# Designing a nanobody against a winged helix-turn-helix protein

The target is a winged helix-turn-helix domain-containing protein from Halorutilus salinus.

Target sequence: MSEAETKGDTEPYAEDSVLTAVFGNHAEPKILAALLSEPDQDMNVTRIAELAGVSRKTVYEHLDRFVELGLVEQPREVAGSKMYVIDTEDDAAEKLADFEWGMIDRVAELRE

Starting nanobody, numbered sequentially along its chain: QVQLVETGGGLVQAGGSLRLSCAASGRSIRFFAVAWFRQAPGTEREFVALITPGGSTEYADSVKGRFVISRDNDKNMAYLQMNSLKSEDTAIYYCGAMGRGARPDISNPEKYSYWGQGTQVTVSS

In silico complex, binder last:
Amino acid sequence: MSEAETKGDTEPYAEDSVLTAVFGNHAEPKILAALLSEPDQDMNVTRIAELAGVSRKTVYEHLDRFVELGLVEQPREVAGSKMYVIDTEDDAAEKLADFEWGMIDRVAELRE
Amino acid sequence: QVQLVETGGGLVQAGGSLRLSCAASGRSIRFFAVAWFRQAPGTEREFVALITPGGSTEYADSVKGRFVISRDNDKNMAYLQMNSLKSEDTAIYYCGAMGRGARPDISNPEKYSYWGQGTQVTVSS
């Protein structure tokens, strides 16, 4: 019982993320956790899907709404691929990041 | 990518003050925690202070009450005000930035994604 998990090394990043621990294993918190994990790196849909642990179809279903809400920057194209990143100039995105940071220690202690 | 550059180090007498700056470029550090570490010769990097995106702070016991970390997200900067300096504060000071995926051990240098080159602080008695 004590060694429930050595890590999610073989699992998508979002499976062990703060947002999924707080809000549950749903597509939206998983995708947002993936985007927040690399706030300085543009990512294509394939990379977002890998980090979030969802299909590319699922990512497409939610990304446009996050862009419309201002949480994610308007995508740009690089070599024919749309590239997405969290909007670090958006106040709501900042508050979400700060919430994630505020819960990190509590979530980590829960898993110990 | 984020690049970090420390400035403000120098020689100072015990009891004096210095203010270190950590300038970020490339991308905003608004979503990163920023920390100062220090390293004296023959030692490992030692945690000094951290400030979260929302402004919450943590300090090593050895510097509490003497050092103040702050940030200015509009300028993409973080600062370390060091007061009442002691000879044991002599070290190279590094700023580091940690993303959300790199939790929860703030004192572990391996959890930080970006580092500056360091700035020397020397406190003479």
């Amino acid at each position: 019982m004590s060694e429930a998990e050595t890590k999610g090394d073989t699992e998508p990043y979002a499976e062990d993320s703060v947002l999924t621990a707080v809000f549950g294993n749903h597509a939206e918190p998983k995708i947002l956790a993936a985007l927040l994990s690399e706030p300085d790196q543009d990512m294509n849909v394939t990379r977002i899907a890998e980090l979030a642990g969802v299909s590319r179809k699922t990512v497409y279903e939610h990304l446009d709404r996050f862009v419309e809400l201002g949480l994610v920057e308007q995508p740009r194209e690089v070599a024919g691929s749309k590239m997405y990143v969290i909007d670090t100039e958006d106040d709501a995105a900042e508050k979400l990041a700060d919430f994630e940071w505020g819960m990190i220690d509590r979530v980590a202690e829960l898993r110990e | 990518q984020v690049q970090l550059v420390e400035t403000g180090g120098g020689l100072v007498q015990a009891g004096g003050s210095l203010r270190l700056s950590c300038a970020a470029s490339g991308r905003s550090i608004r979503f990163f925690a920023v920390a100062w570490f220090r390293q004296a010769p023959g030692t490992e990097r030692e945690f000094v202070a951290l400030i979260t995106p929302g402004g919450s702070t943590e300090y090593a016991d050895s510097v509490k009450g003497r050092f103040v970390i702050s940030r200015d997200n509009d300028k993409n900067m973080a600062y370390l005000q060091m007061n009442s300096l002691k000879s044991e504060d002599t070290a190279i000071y590094y700023c580091g930035a940690m993303g959300r995926g790199a939790r929860p051990d703030i004192s572990n240098p391996e959890k930080y994604s970006y580092w500056g080159q360091g700035t020397q602080v020397t406190v003479s008695s």

Every complex here is a computer model, so structures and binding outcomes alike are predictions, not measurements.

## 1. Positions 31, 104 and 107

Problem: What happens when the nanobody takes leucine in place of Phe31 in CDR1, plus threonine in place of Pro104 and tyrosine in place of Ser107 in CDR3?

Solution: The trio is predicted to strengthen binding and becomes the incumbent. Leu31 keeps most of phenylalanine's largely nonpolar site, including the target's Pro39, Ile86 and Ala97, but lets go of Leu36. Thr104 drops proline's contact with target Ala108, and position 107 has no lasting partner before or after.

Elsewhere, the binder's Arg103 gains a salt bridge to Asp105 and its Ile106 meets Trp101, while its Arg30 loses a hydrogen bond to Thr88. No single mutation can take the credit.

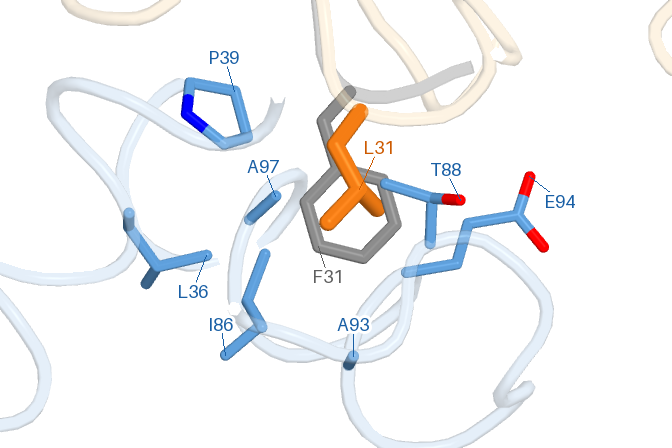
Leucine in place of Phe31 near target Leu36, Pro39, Ile86 and Ala97, with the old side chain gray, the new one orange and target residues blue. Each close-up shows one of several predicted models, with close polar atoms joined by dashes; a bond that most other predictions lack is treated as absent in the text.

## 2. Position 33

Problem: How does leucine in place of Ala33 fare in CDR1?

Solution: Predicted binding holds steady, and the incumbent stays. Both residues rest against the target's Trp101, and the larger one finds no additional partner.

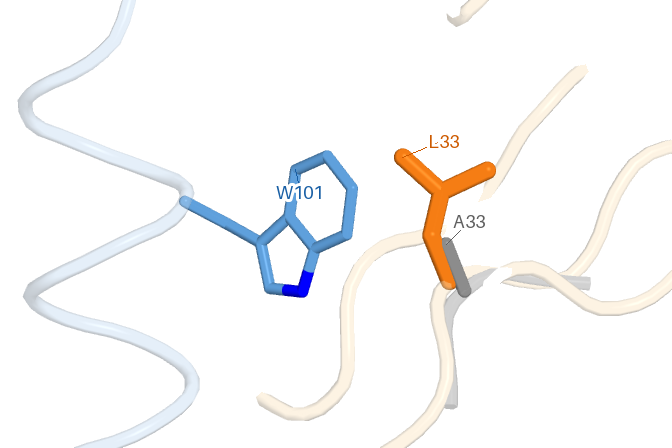
Leucine in place of Ala33, beside target Trp101.

## 3. Positions 100, 103 and 106

Problem: What comes of proline in place of Arg100, valine in place of Arg103 and leucine in place of Ile106, all in CDR3?

Solution: The variant is predicted to bind about as well as the incumbent, which stands. The pose shifts, with position 100 trading the target's Tyr13 and Ser37 for Leu36, Pro39 and Ala97. Val103 gives up the Asp105 salt bridge, while Leu106 stays on Trp101. The binder's Gly101 gains a backbone hydrogen bond to target Glu100, and its Arg27 and Thr52 lose polar contacts. Gains and losses may cancel.

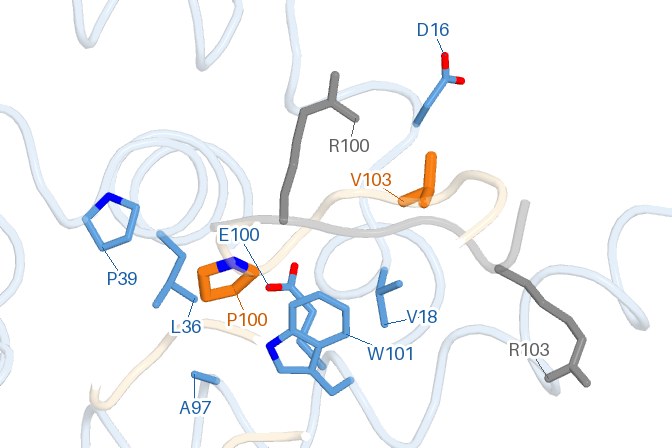
Proline in place of Arg100 and valine in place of Arg103, with target residues including Asp16, Val18, Leu36 and Pro39.

## 4. Position 99

Problem: What does methionine in place of Gly99 do in CDR3?

Solution: It leaves predicted binding essentially unchanged and is not kept. Glycine only grazes the target's Leu36, Ser37, Pro39 and Trp101. Methionine settles against Pro39, but that contact brings no net gain.

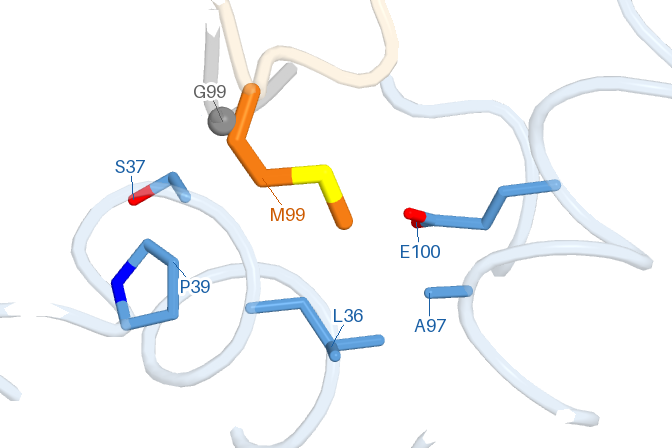
Methionine in place of Gly99, near target Leu36, Ser37 and Pro39.

## 5. Position 99

Problem: And alanine in place of Gly99?

Solution: This mutation is predicted to strengthen binding and joins the incumbent. Alanine reaches the target's Pro39, as methionine does, so that contact cannot explain the difference. A methyl group may fill the gap and steady the loop without the cost of accommodating a long, flexible side chain.

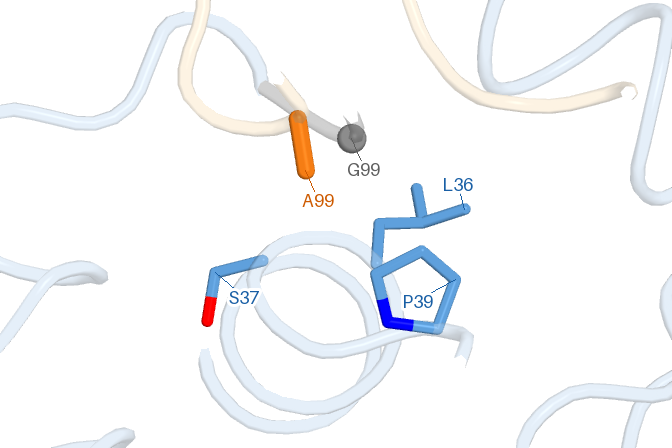
Alanine in place of Gly99, near target Leu36, Ser37 and Pro39.

## 6. Position 102

Problem: How does CDR3 respond to phenylalanine in place of Ala102?

Solution: The change is predicted to strengthen binding, so it carries forward. Alanine only brushes the target's Ile104, whereas the ring lies against Tyr13 and Asp16. The binder's Ala99 also picks up Ser37, and its Arg103 picks up Ile104. The benefit could come from how the whole loop sits, and not necessarily from the ring's own contacts.

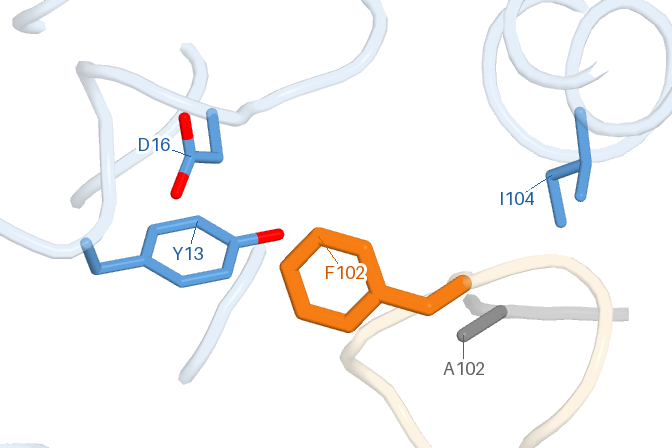
Phenylalanine in place of Ala102, with target Tyr13, Asp16 and Ile104.

## 7. Position 54

Problem: What is the effect of lysine in place of Gly54 in CDR2?

Solution: It is predicted to weaken binding sharply and is set aside. The backbone hydrogen bond to the target's Asp98 survives, and lysine leans on that residue without forming a salt bridge. Meanwhile, the binder's Arg30 loses its salt bridge to Asp91, and framework Asn73 loses a hydrogen bond to Glu94. In this background, the added side chain may disturb neighboring contacts.

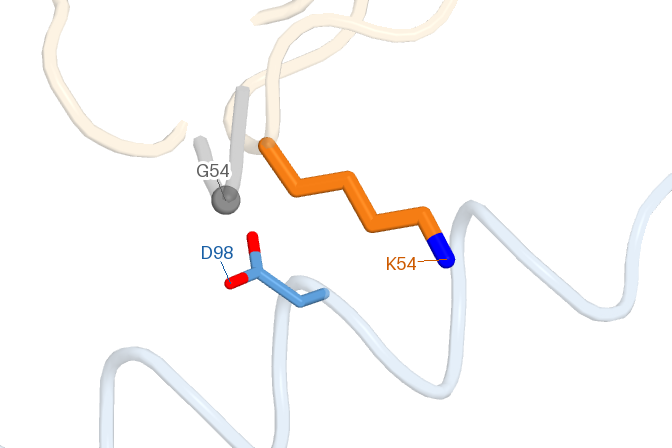
Lysine in place of Gly54, beside target Asp98.

## 8. Position 102

Problem: Does tyrosine in place of Phe102 make a difference?

Solution: The prediction is a tie, so phenylalanine remains. Either ring contacts the target's Tyr13 and Asp16, and the added hydroxyl gains no hydrogen bond.

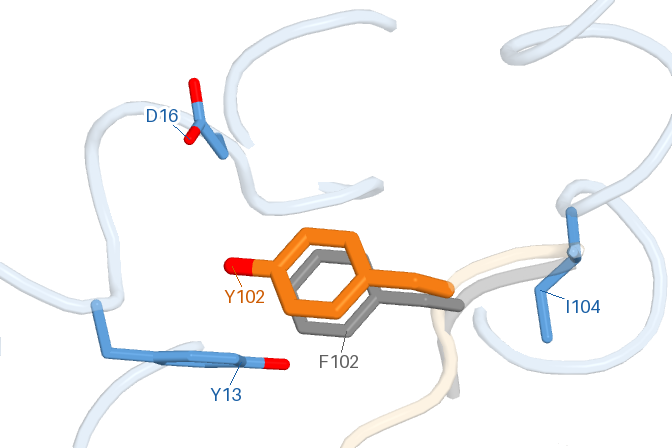
Tyrosine in place of Phe102, with target Tyr13, Asp16 and Ile104.

## 9. Position 30

Problem: How does tyrosine in place of Arg30 play out in CDR1?

Solution: The swap is predicted to weaken binding substantially, and arginine stays. Arg30 forms salt bridges with the target's Glu89, Asp91 and Glu94, and hydrogen bonds to the backbone of Thr88 and Glu89. Tyrosine merely rests against those last two residues, and the binder's Arg100 also loses its salt bridge to Glu38. A neutral ring probably cannot replace a positive, multi-donor group in such an acidic patch.

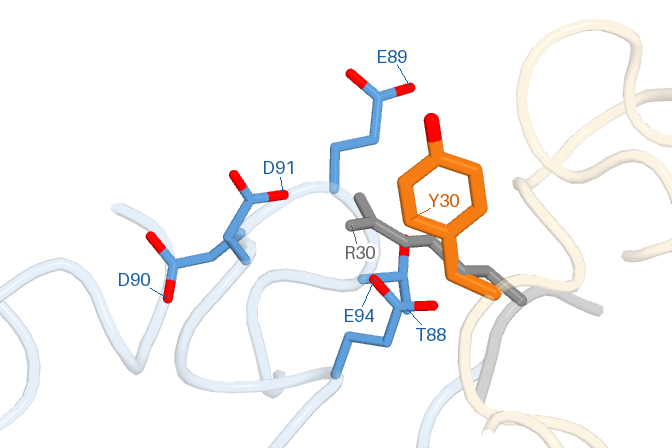
Tyrosine in place of Arg30, with target Thr88, Glu89, Asp91 and Glu94.

## 10. Position 53

Problem: What follows from histidine in place of Pro53 in CDR2?

Solution: This variant is predicted to weaken binding greatly and is dropped. Proline nestles against Ala97 and Trp101 on a target helix. With histidine the model finds no reliable binding arrangement, so the new contacts are unknown.

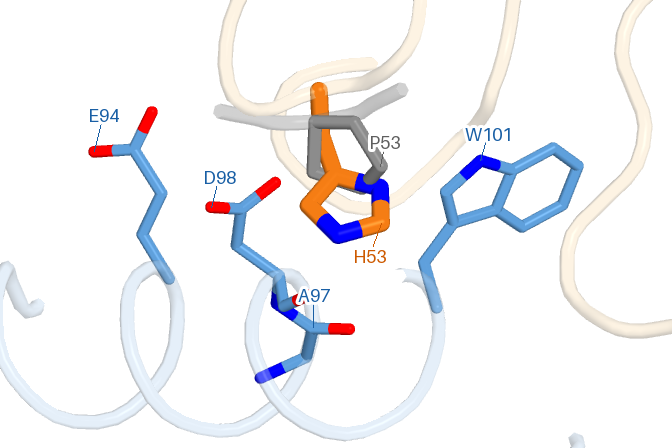
Histidine in place of Pro53, with target Glu94, Ala97, Asp98 and Trp101.

## 11. Position 53

Problem: What about phenylalanine in place of Pro53?

Solution: It too is predicted to weaken binding greatly, so proline stays. Again the complex is too uncertain to read. Since polar and nonpolar rings fare alike, proline's compact shape or its restraint on the backbone may be what matters beside target Ala97 and Trp101.

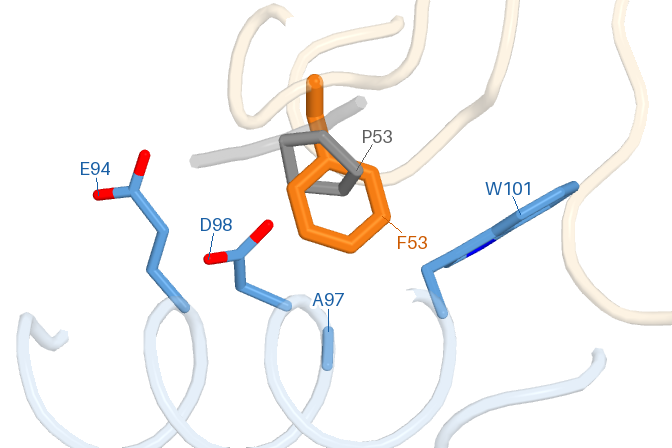
Phenylalanine in place of Pro53, with target Glu94, Ala97, Asp98 and Trp101.

## 12. Position 55

Problem: How does arginine in place of Gly55 affect CDR2?

Solution: The mutation is predicted to weaken binding and is not adopted. Glycine skims the target's Asp98, but arginine finds no stable partner. Farther away, the binder's Arg100 loses both its Glu38 salt bridge and its unfavorable closeness to Arg47. These contacts offer no clear explanation, though the turn may prefer glycine's flexibility.

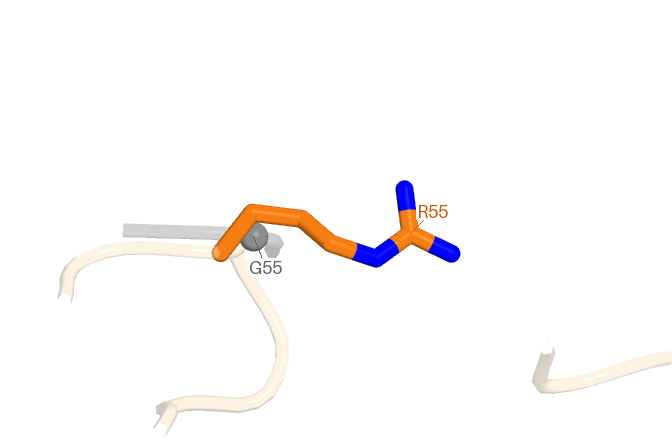
Arginine in place of Gly55, with no target residue near enough to draw.

## 13. Position 106

Problem: What does leucine in place of Ile106 do on its own?

Solution: Leucine is predicted to strengthen binding and enters the incumbent. By this stage Ile106 makes only glancing contact with the target's Trp101, whereas Leu106 sits firmly against it. Branching one carbon farther from the backbone probably suits the indole surface better.

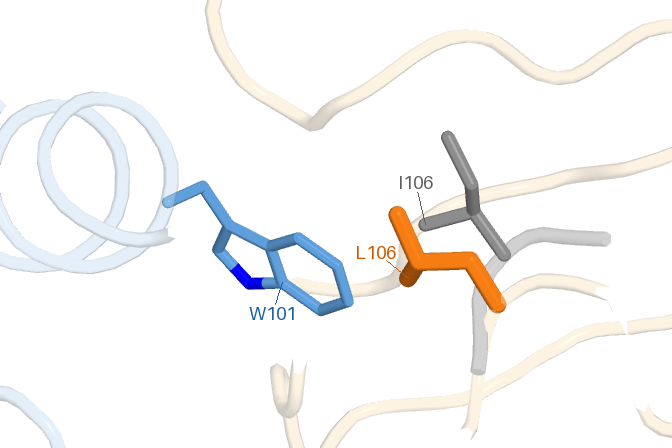
Leucine in place of Ile106, beside target Trp101.

## 14. Position 54

Problem: With Leu106 present, how does lysine in place of Gly54 fare?

Solution: This time predicted binding is about level, and glycine is retained. Lysine touches the target's Asp98 but loses the backbone hydrogen bond, and the binder's Arg30 loses its hydrogen bonds to Thr88 and Glu89. The contacts do not explain why the earlier penalty disappears. In neither background does lysine help.

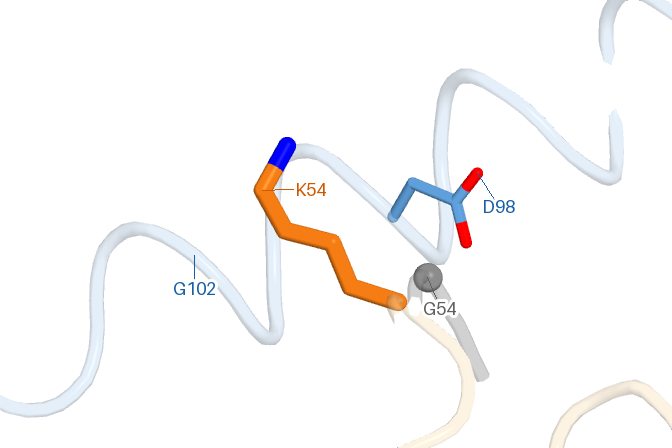
Lysine in place of Gly54, with target Asp98 and Gly102.

## 15. Position 100

Problem: What happens with proline in place of Arg100 as a lone mutation?

Solution: It is predicted to weaken binding severely, and the incumbent stands. Arginine contacts the target's Tyr13 and Ser37 and forms a salt bridge with Glu38, despite the nearby positive Arg47. Proline moves to Leu36 and Trp101. Although new backbone hydrogen bonds appear, the binder's Arg103 loses Asp105 and Ala108.

Proline probably reshapes the loop. Its neutral showing in variant 3 comes with different neighbors, including no Arg103 to displace.

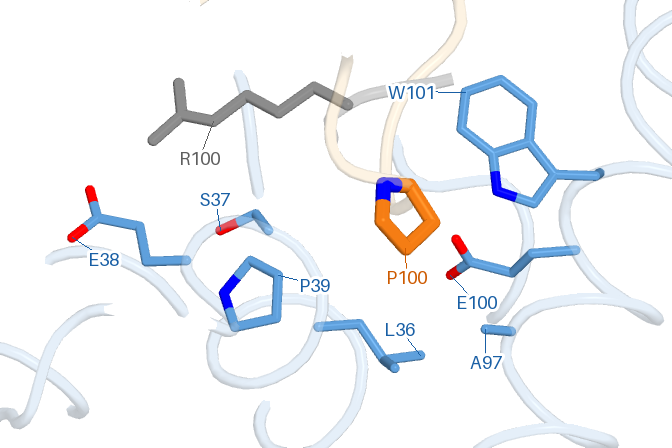
Proline in place of Arg100, with target residues including Leu36, Ser37, Glu38 and Trp101.

## 16. Position 98

Problem: How does CDR3 take valine in place of Met98?

Solution: Valine is predicted to weaken binding markedly, so methionine remains. Methionine lies against the target's Trp101, which the shorter valine scarcely reaches. The binder's Arg103 also loses Ile104 and its Asp105 salt bridge, suggesting that Met98 helps support the loop.

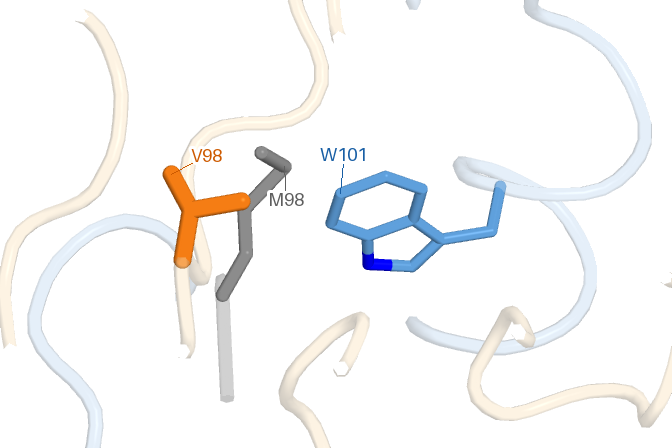
Valine in place of Met98, beside target Trp101.

## 17. Position 102

Problem: What results from serine in place of Phe102?

Solution: Predicted binding hardly moves, and phenylalanine is kept. Serine gives up the target's Tyr13, Asp16 and Ser17 for a faint touch on Ile104. The ring therefore seems dispensable in this background, and the contacts do not explain why losing it costs so little.

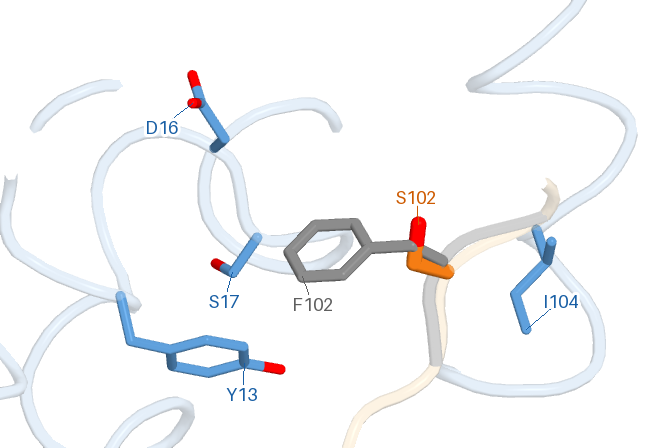
Serine in place of Phe102, with target Tyr13, Asp16, Ser17 and Ile104.

## What this target wants

The best design is variant 13, which carries Leu31, Ala99, Phe102, Thr104, Leu106 and Tyr107. It is predicted to bind much more strongly than the starting nanobody, with moderate confidence in the modeled interface.

Final sequence: QVQLVETGGGLVQAGGSLRLSCAASGRSIRLFAVAWFRQAPGTEREFVALITPGGSTEYADSVKGRFVISRDNDKNMAYLQMNSLKSEDTAIYYCGAMARGFRTDLYNPEKYSYWGQGTQVTVSS

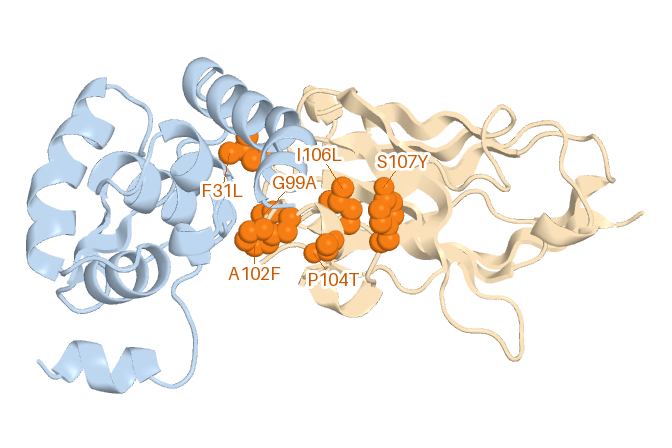
The final complex, with the target pale blue, the binder pale orange and side chains that differ from the start as orange spheres.

The predictions favor nonpolar side chains around the target's Trp101: compact proline at binder position 53, long methionine at 98 and leucine at 106, with alanine sufficient at 33. Beside target Pro39, they favor a small alanine at 99. Leu31 and Phe32 also cover Pro39, though neither is tested alone. Position 102 is permissive, accepting phenylalanine, tyrosine or serine.

Around this core, the models favor arginines that reach acidic partners: binder Arg30 with Asp91 and Glu94, Arg100 with Glu38 and, less certainly, Arg103 with Asp105. The untested Arg27 and Tyr114 hold the target's loop around Asp40.

The predictions argue against aromatic rings at binder positions 30 and 53, valine at 98 and proline alone at 100. They also favor keeping glycine at 54 and 55, where added positive charge brings no gain despite the target's nearby Asp98.